# A minibinder against a Kitasatospora purpeofusca HIT domain

A histidine from the triad that gives HIT domains their name lay at one edge of this site, which otherwise consisted largely of loops and short helices. The target was a HIT domain-containing protein from Kitasatospora purpeofusca, and the binder was a three-helix protein of 71 residues. Binding was never measured; every structure and outcome here was computed.

Target sequence: MNTGSEGSVVDAACRSDLGEYRCPLCEAGRGRGAVPLDRPWLESENGVVLPALGHLLRGHLLICSKEHHPNLLSAPDEIAEELLELLDETSGRLREAFGKDCFAFEHGFVGKNTEEIGCSIDHVHLHVIPLPAGTLDLARGWLTGFTPLKESGAADRQRYLLARVGADGDWLVSPDGMRVTHRHFLKLVDEEIGRTGRYDELLGVSGHLIEQTHEALGLRDGELPIRVPVRARHVYQERLTV

Starting binder sequence: MSEDERFLALFRRFSLAFVDFYEENKDKGSIYEIVREFLRGLRERGELEGFDFDEVADRFGRVMYKILLVF

The predicted pose of the binder on its target:
Amino acid sequence: MNTGSEGSVVDAACRSDLGEYRCPLCEAGRGRGAVPLDRPWLESENGVVLPALGHLLRGHLLICSKEHHPNLLSAPDEIAEELLELLDETSGRLREAFGKDCFAFEHGFVGKNTEEIGCSIDHVHLHVIPLPAGTLDLARGWLTGFTPLKESGAADRQRYLLARVGADGDWLVSPDGMRVTHRHFLKLVDEEIGRTGRYDELLGVSGHLIEQTHEALGLRDGELPIRVPVRARHVYQERLTV
Amino acid sequence: MSEDERFLALFRRFSLAFVDFYEENKDKGSIYEIVREFLRGLRERGELEGFDFDEVADRFGRVMYKILLVF
């Protein structure tokens, strides 16, 4: 049997519109996640913090919009700014819990995928991962050729890599025309932390790491996420300062 | 044992076998269709006793989608 049209198979396997299956990030953000901790741990007005189910290290979290926006740079500016601020608050909590600064990134591809690019769901999710200082130094090198995130600098808002190394770093975006894949930074982190098989994170190791992250952040088994005040109030305060 | 604990036990037991199955079958349909085919095999071997098939297939598929395909 020829699986035939490779575009069709890739589209079927990687559909952002899941047909009979709902967007798993929308569902998790509403408390209907696949496993008990697959629910918001922190939230802002328009954002949530979820565990990455493929947890690479303790502290591997996702920053997502509550509404279904395809990626960060396609979301309304206020939502995008709020998500980056929620990530800042989250990375600060991760630094306190783990004593490590964070690498943060987005694989910002939207639309139908090819086998070469891979796939991702079209619901914005920013990764934040605490990493050892030596690994953060290497990560700065992964961003060679990236440019500061300015609105005019992101030539293709539907096809980019976005990253920041450390809380004091700038948000940087991939150069125009760079080949984008949905696992780009995950593969680099995975290789650097010495994991020998892609399957190690599946066997409940991810589940144990998720539980360890939850506990290290001092979170209760209670149901309600921690509310985090972000950006909109900060912007008003600065504008109102005389 | 809670329903969540039973699901996690099933998932931990069979997730590696599923990933091998997925790699051999990934051009044959969506990950959810491939999950259902894999789980039908487990059901035939009596490994899904006490699970509602549609519920466990949906849940297994959502976890695998997020681990293997959502980046």

In the starting model, helix 1 of the binder ran from the target's Val35 and Pro36 to its Arg198 and Tyr199. Helix 2 touched target Tyr21, and helix 3 lay across target Pro24, Ala34, Leu53 and Ile121. Each design was made from, and compared with, the best one so far, called the incumbent.

## Helix 3 and the C-terminal tail

The mutation p.Lys66Arg, in helix 3 of the binder, strengthened predicted binding greatly and gave the new incumbent. Lysine had packed on target Pro24 and Leu53 and formed a salt bridge with Asp38. Arginine kept these contacts, reached target Leu25 and hydrogen-bonded to the backbone of Pro51, probably because its guanidinium group can serve several acceptors at once. The pose shifted, and the backbone of the binder's tail gained hydrogen bonds to target Ser120 and Ile121.

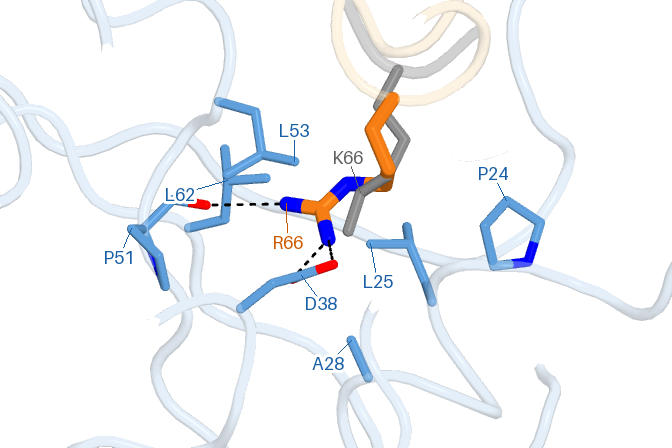
Binder p.Lys66Arg, with the old side chain in gray, the new one in orange, and target residues including Pro24, Leu25, Asp38, Pro51 and Leu53 in blue. Dashes in these pictures mark polar contacts in a single prediction; the text counts only contacts that most of the models share.

There was reason to expect that p.Ile67Ala, one residue along, made binding much weaker. Isoleucine had packed on target Leu53 and Leu203, whereas alanine reached only Leu53. The pose moved, and binder Leu69 lost its backbone bonds to target Ser120 and Ile121. A methyl group was probably too small to seat the helix on this hydrophobic surface.

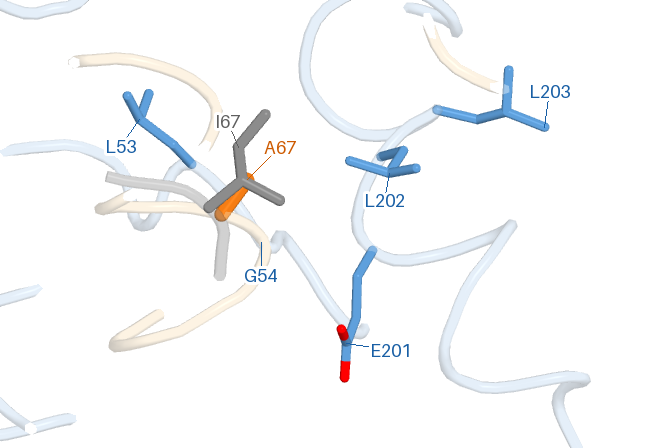
Binder p.Ile67Ala with target Leu53, Gly54, Glu201, Leu202 and Leu203.

For p.Arg59Glu/p.Tyr65Asn, both in helix 3, predicted binding was far lower. Binder Arg59 had hydrogen-bonded to the backbone of target Ala34, while Tyr65 had bonded to target Ser16 and packed on Pro24 and Ile121. The variant could not be placed reliably on the target. Either the charge reversal or the loss of the aromatic ring could have been responsible.

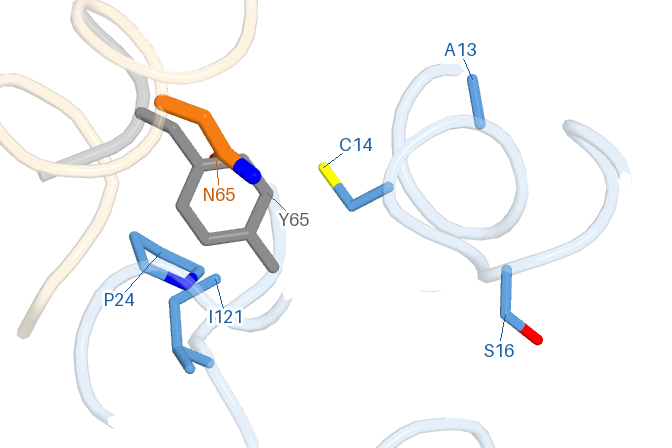
Binder p.Tyr65Asn with target residues including Ser16, Pro24 and Ile121.

Variant p.Met64Arg was predicted to be strongly affinity-lowering. The methionine, also in helix 3, had made no consistent contact with the target, yet with arginine no dependable complex emerged. The contacts did not explain this, although a charge here might have disturbed the packing of the binder's own helices.

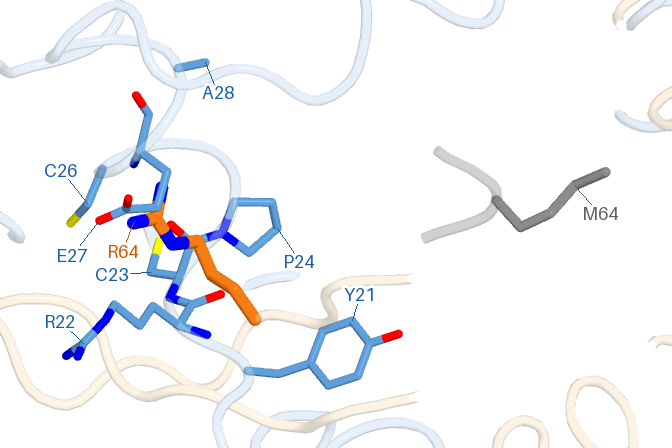
Binder p.Met64Arg overlaid on the earlier pose, with target residues including Tyr21, Pro24 and Glu27.

The pair p.Ile67Leu/p.Leu69Arg left modelled binding about as it was and was not retained. Leucine at binder position 67 held target Leu53 but not Leu203. Alanine had lost that same contact, so overall bulk may have mattered more than reaching Leu203. In the tail, Arg69 preserved leucine's packing on target Cys119 and its backbone bonds, and added a salt bridge to Asp17. The two mutations may have offset each other.

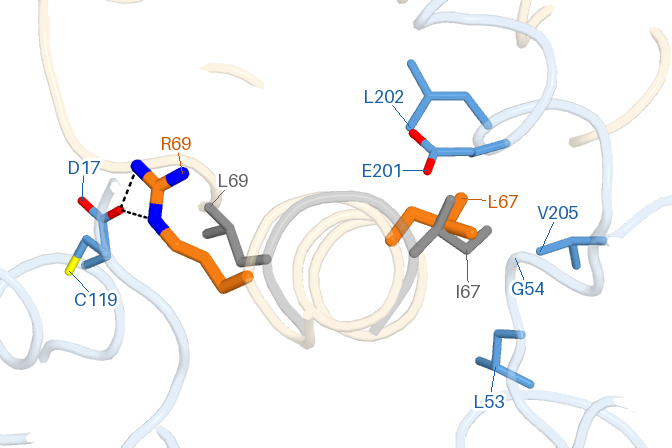
Binder p.Ile67Leu/p.Leu69Arg with target residues including Asp17, Leu53 and Cys119.

Much weaker binding was expected from p.Val63Ile/p.Arg66Glu in helix 3. Binder Val63 had rested on target Ala34 and Arg66 had paired with target Asp38, but the variant found no trustworthy pose. Repulsion between glutamate and Asp38 was a likely cause, though the larger side chain at position 63 could have contributed.

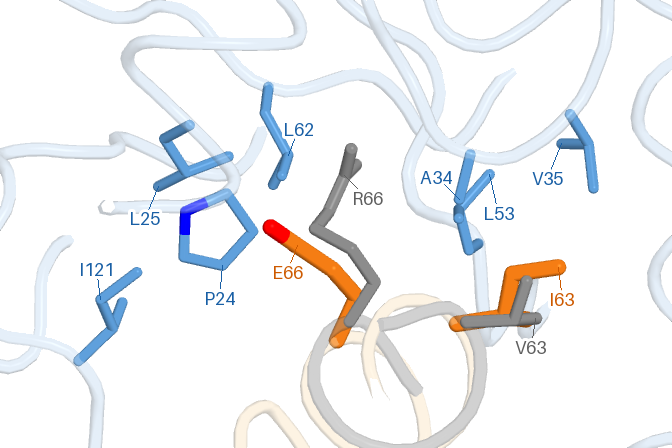
Binder p.Val63Ile/p.Arg66Glu overlaid on the earlier pose, with target residues including Pro24, Ala34 and Leu53.

For p.Phe71Asn, at the binder's C-terminus, computed binding was higher, and this design became the incumbent. Phenylalanine had packed on target Ser120, His182, Arg183 and Leu186. Asparagine gave up His182 and Leu186 but hydrogen-bonded to Arg183 and the backbone of Cys119, while its own backbone still bonded to His107 and Ser120. A smaller residue may have fitted this polar pocket more easily. The pose also shifted, bringing binder Phe11 onto target Val205 and binder Arg12 onto target Ser206.

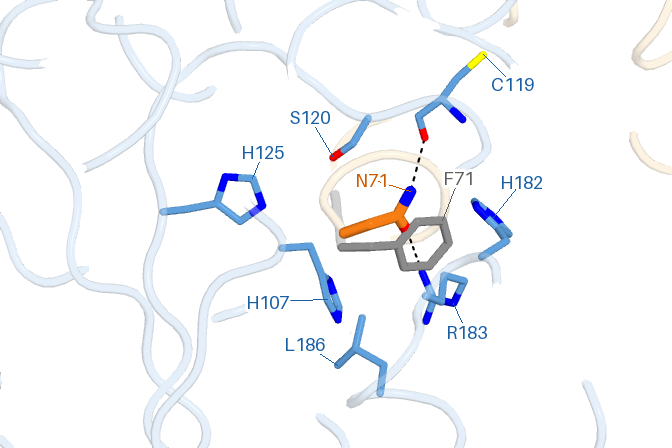
Binder p.Phe71Asn with target residues including His107, Cys119, Ser120 and Arg183.

## Helix 1, the loops and the rim of the site

Variant p.Phe11Leu, in helix 1, was modelled as affinity-lowering. The ring had covered target Val205 and Ser206, and leucine reached only Val205. Farther away, binder Val63 left target Ala34, and binder Asn71 lost its hydrogen bond to target Arg183. The broader aromatic side chain probably helped to steady the binder.

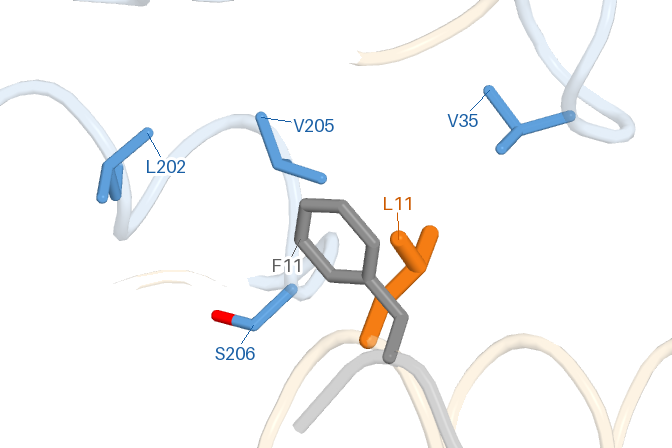
Binder p.Phe11Leu with target Val35, Leu202, Val205 and Ser206.

Together, p.Arg12Glu/p.Asp27Thr left predicted binding essentially unchanged, and the incumbent stayed. Glutamate in helix 1 lost arginine's packing and hydrogen bond with target Ser206 and found no lasting partner. In the loop after that helix, Asp27 had only grazed target Arg15, whereas threonine packed on target Ala12. Either the arginine's contacts were dispensable or the threonine compensated for them.

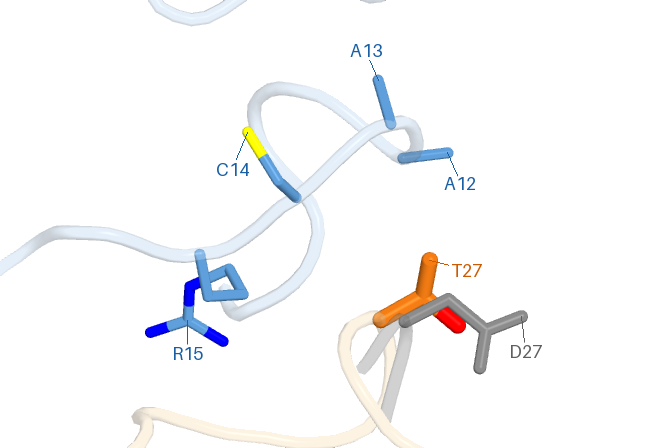
Binder p.Asp27Thr with target Ala12, Ala13, Cys14 and Arg15.

There was reason to expect stronger binding from p.Ser30Thr/p.Asp58Asn, and both mutations were carried forward in a new incumbent. In the binder's loop, Ser30 had brushed target Arg15, and threonine brushed Asp17 as well. Position 58, in helix 3, only skimmed target Tyr21 before and after. Such faint contacts did not account for the gain, and neither mutation could be credited alone.

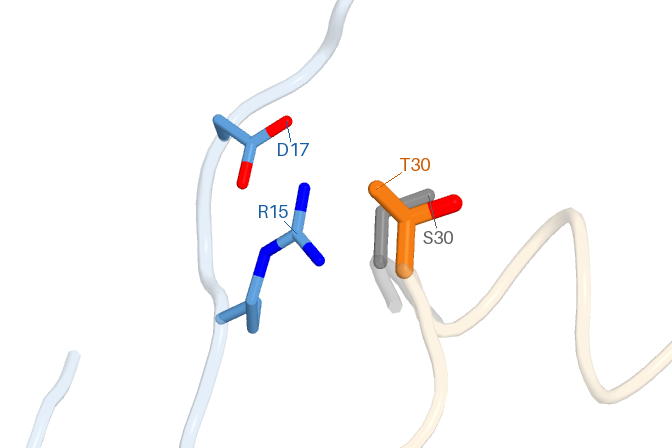
Binder p.Ser30Thr with target Arg15 and Asp17.

For p.Asn71Val, modelled binding was steady, and asparagine was kept. Valine could not make the side-chain hydrogen bonds to target Cys119 and Arg183, but it packed on Ser120, Arg183 and Leu186. Its backbone bonded to target His107 and Ser120, with His125 replacing His127. This suggested that compact size and backbone bonding mattered more than polarity at the C-terminus.

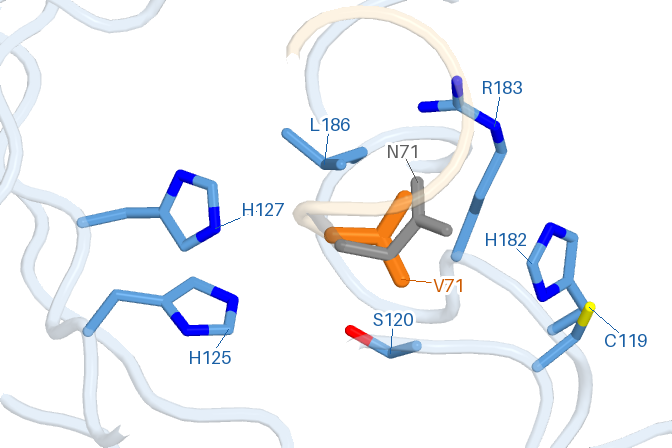
Binder p.Asn71Val with target residues including Ser120, His125, Arg183 and Leu186.

Variant p.Phe7Ile/p.Tyr32Val was computed to lower affinity sharply. In helix 1, Phe7 had lightly touched target Ala34 and Val35, and isoleucine made no regular contact. In helix 2, Val32 kept tyrosine's contact with target Tyr21 and added Glu20. The pose shifted, and helix 1 lost contacts with target Pro36, Val205 and His208. Replacing aromatics with β-branched residues may have altered the helical bundle, but the two effects could not be separated.

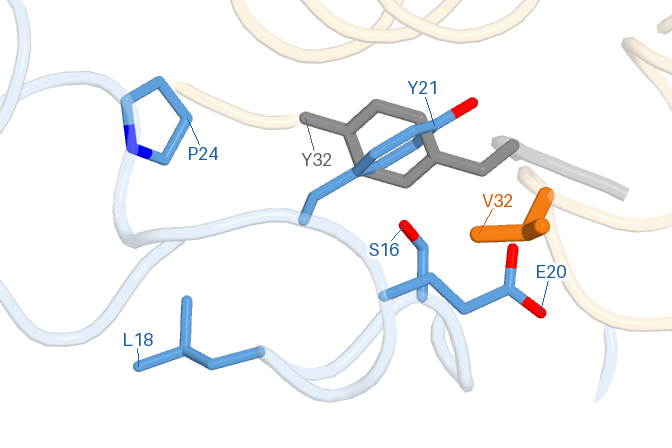
Binder p.Tyr32Val with target residues including Leu18, Glu20 and Tyr21.

On its own, p.Arg12Leu weakened predicted binding. Binder Arg12 had by then hydrogen-bonded to target His208 as well as the Ser206 backbone, whereas leucine merely grazed Gly204. Since glutamate had been tolerated in an earlier pair, the lost bonds may not have been the whole explanation. This rim position may simply have suited a polar side chain better.

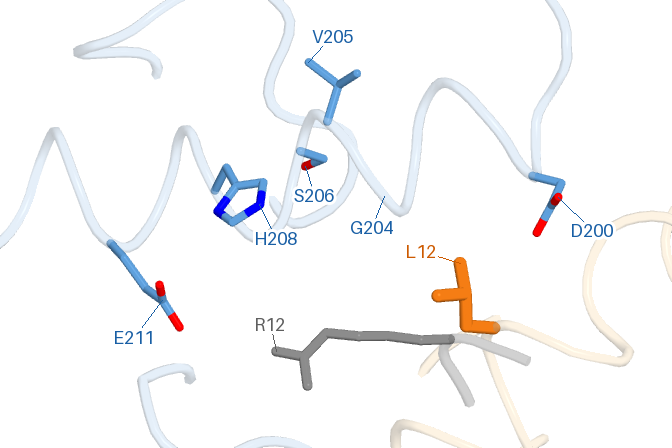
Binder p.Arg12Leu with target residues including Gly204, Ser206 and His208.

## The tail, the Asp38 pocket and the Arg15 loop

Binding was expected to be weaker with p.Leu69Tyr in the binder's tail. Tyrosine retained leucine's backbone bonds to target Ser120 and Ile121 and added packing on Ser16 and Cys119. However, the pose moved, and binder Phe11 and Arg12 came away from target Val205 and Ser206. Accommodating the rigid ring may have cost more at helix 1 than it gained locally.

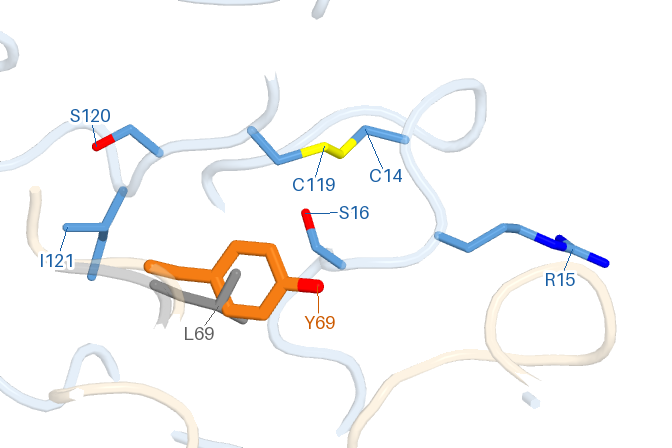
Binder p.Leu69Tyr with target residues including Ser16, Cys119, Ser120 and Ile121.

For p.Thr30Ser/p.Arg66Gln, predicted binding was lower. Serine in the binder's loop traded threonine's faint contacts for packing on target Ala12. Glutamine in helix 3 still lay on target Pro24 and Leu53 but lost Leu25, the Asp38 salt bridge and the Pro51 hydrogen bond. Binder Tyr65 also left target Ser16. The missing positive charge was a plausible cause, although the design also undid part of an earlier favorable pair.

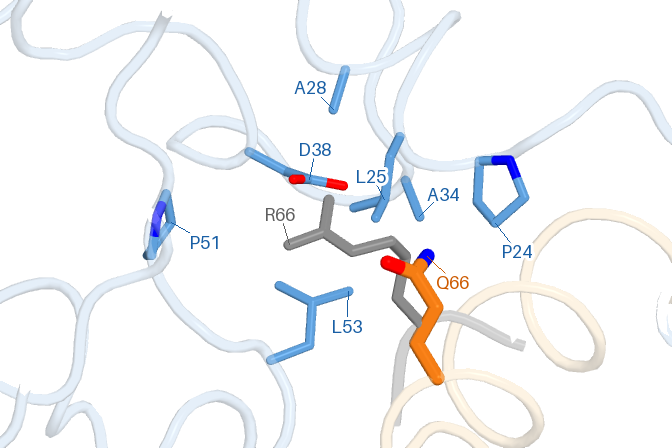
Binder p.Arg66Gln with target residues including Pro24, Leu25, Asp38, Pro51 and Leu53.

Variant p.Arg66Pro/p.Asn71Leu was predicted to be strongly affinity-lowering. The binder adopted a different pose, in which Pro66 kept only target Leu53 of arginine's partners. Binder Leu71 lay on target Tyr199 and Leu202, having left the pocket around His107 and Ser120. Proline lacks both the charge and the backbone NH that a helix needs for regular bonding, making it the likelier cause, but leucine was not tested separately.

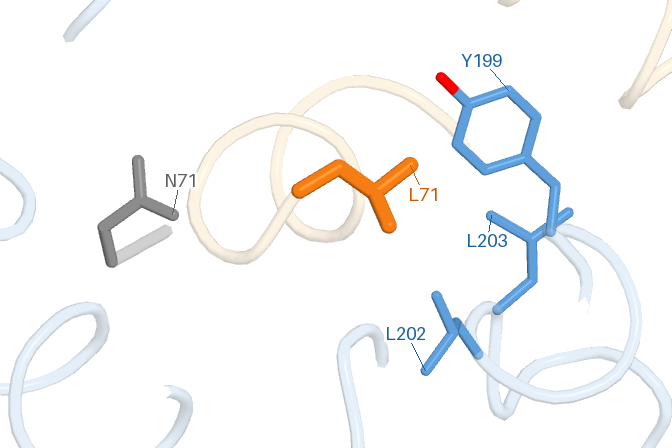
Binder p.Asn71Leu, with the old binder overlaid on the new pose, beside target Tyr199, Leu202 and Leu203.

The tail mutation p.Leu69Gln weakened modelled binding. Glutamine packed on target Cys119, but the backbone bonds that leucine had made to Ser120 and Ile121 disappeared. The side chain apparently influenced how the tail's main chain lay. Polarity alone was an unlikely explanation, because arginine had preserved those bonds.

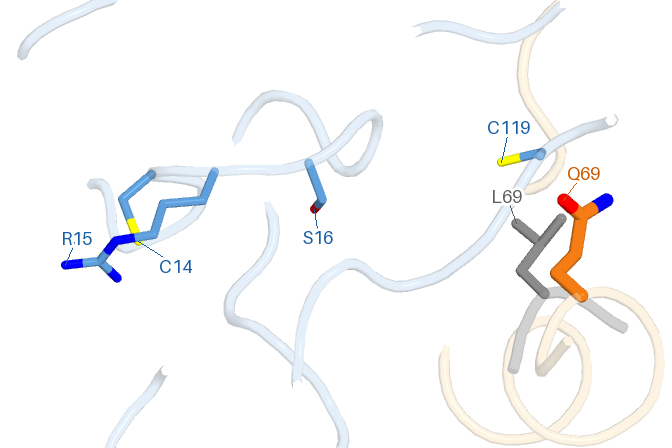
Binder p.Leu69Gln with target Cys14, Arg15, Ser16 and Cys119.

There was reason to expect that p.Tyr22Asn, in helix 1, made binding neither stronger nor weaker, and it was not retained. Tyrosine had only just reached target Cys14. Asparagine hydrogen-bonded to target Arg15, and binder Ile31 formed a backbone bond with the same residue, while binder Arg12 lost its bond to target His208. Hydrogen bonds at such an edge compete with water and may have added little.

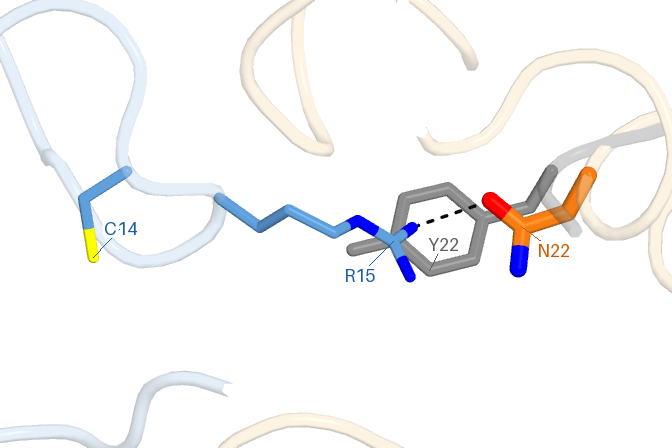
Binder p.Tyr22Asn with target Cys14 and Arg15.

## The whole interface

The best design carried p.Ser30Thr/p.Asp58Asn/p.Lys66Arg/p.Phe71Asn. It was predicted to bind far better than the starting binder, with a confidently modelled interface.

Final binder sequence: MSEDERFLALFRRFSLAFVDFYEENKDKGTIYEIVREFLRGLRERGELEGFDFDEVANRFGRVMYRILLVN

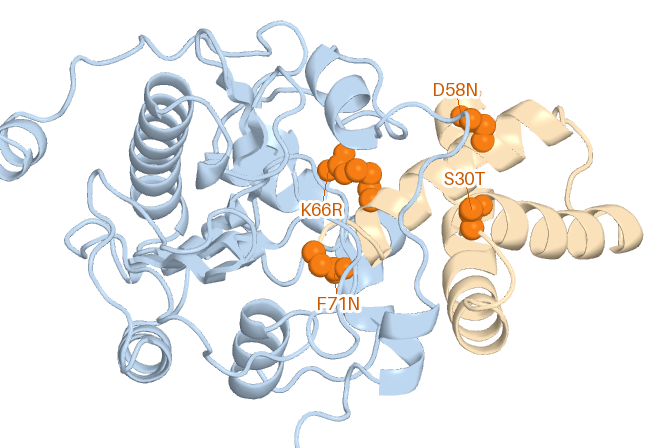
The final complex, with the target in pale blue, the binder in pale orange and the side chains that differ from the start as orange spheres.

## What the predictions favored

The predictions favored an interface centered on the end of the binder's helix 3. Position 66 did best as arginine, pairing with target Asp38 and bonding to the Pro51 backbone. Position 67 called for a large aliphatic side chain against target Leu53. Binder Tyr65 covered target Pro24 and Ile121, although it was never changed alone.

In the tail, the models favored backbone bonding to target His107, Ser120 and Ile121, with leucine at binder position 69 and a compact asparagine or valine at 71. On helix 1, they preferred phenylalanine to leucine at position 11, over target Val205, and arginine to leucine at 12, beside target Ser206. Binder Thr30 and Asn58 were favored as a pair, for unclear reasons.

The predictions argued against arginine at binder position 64, alanine at 67, and tyrosine or glutamine at 69. Every design that removed the positive charge at 66 fared worse, though each carried another mutation. So did the paired replacements of binder Arg59 and Tyr65, and of Phe7 and Tyr32. An added salt bridge or hydrogen bond to the target's Arg15–Asp17 loop brought no net predicted gain.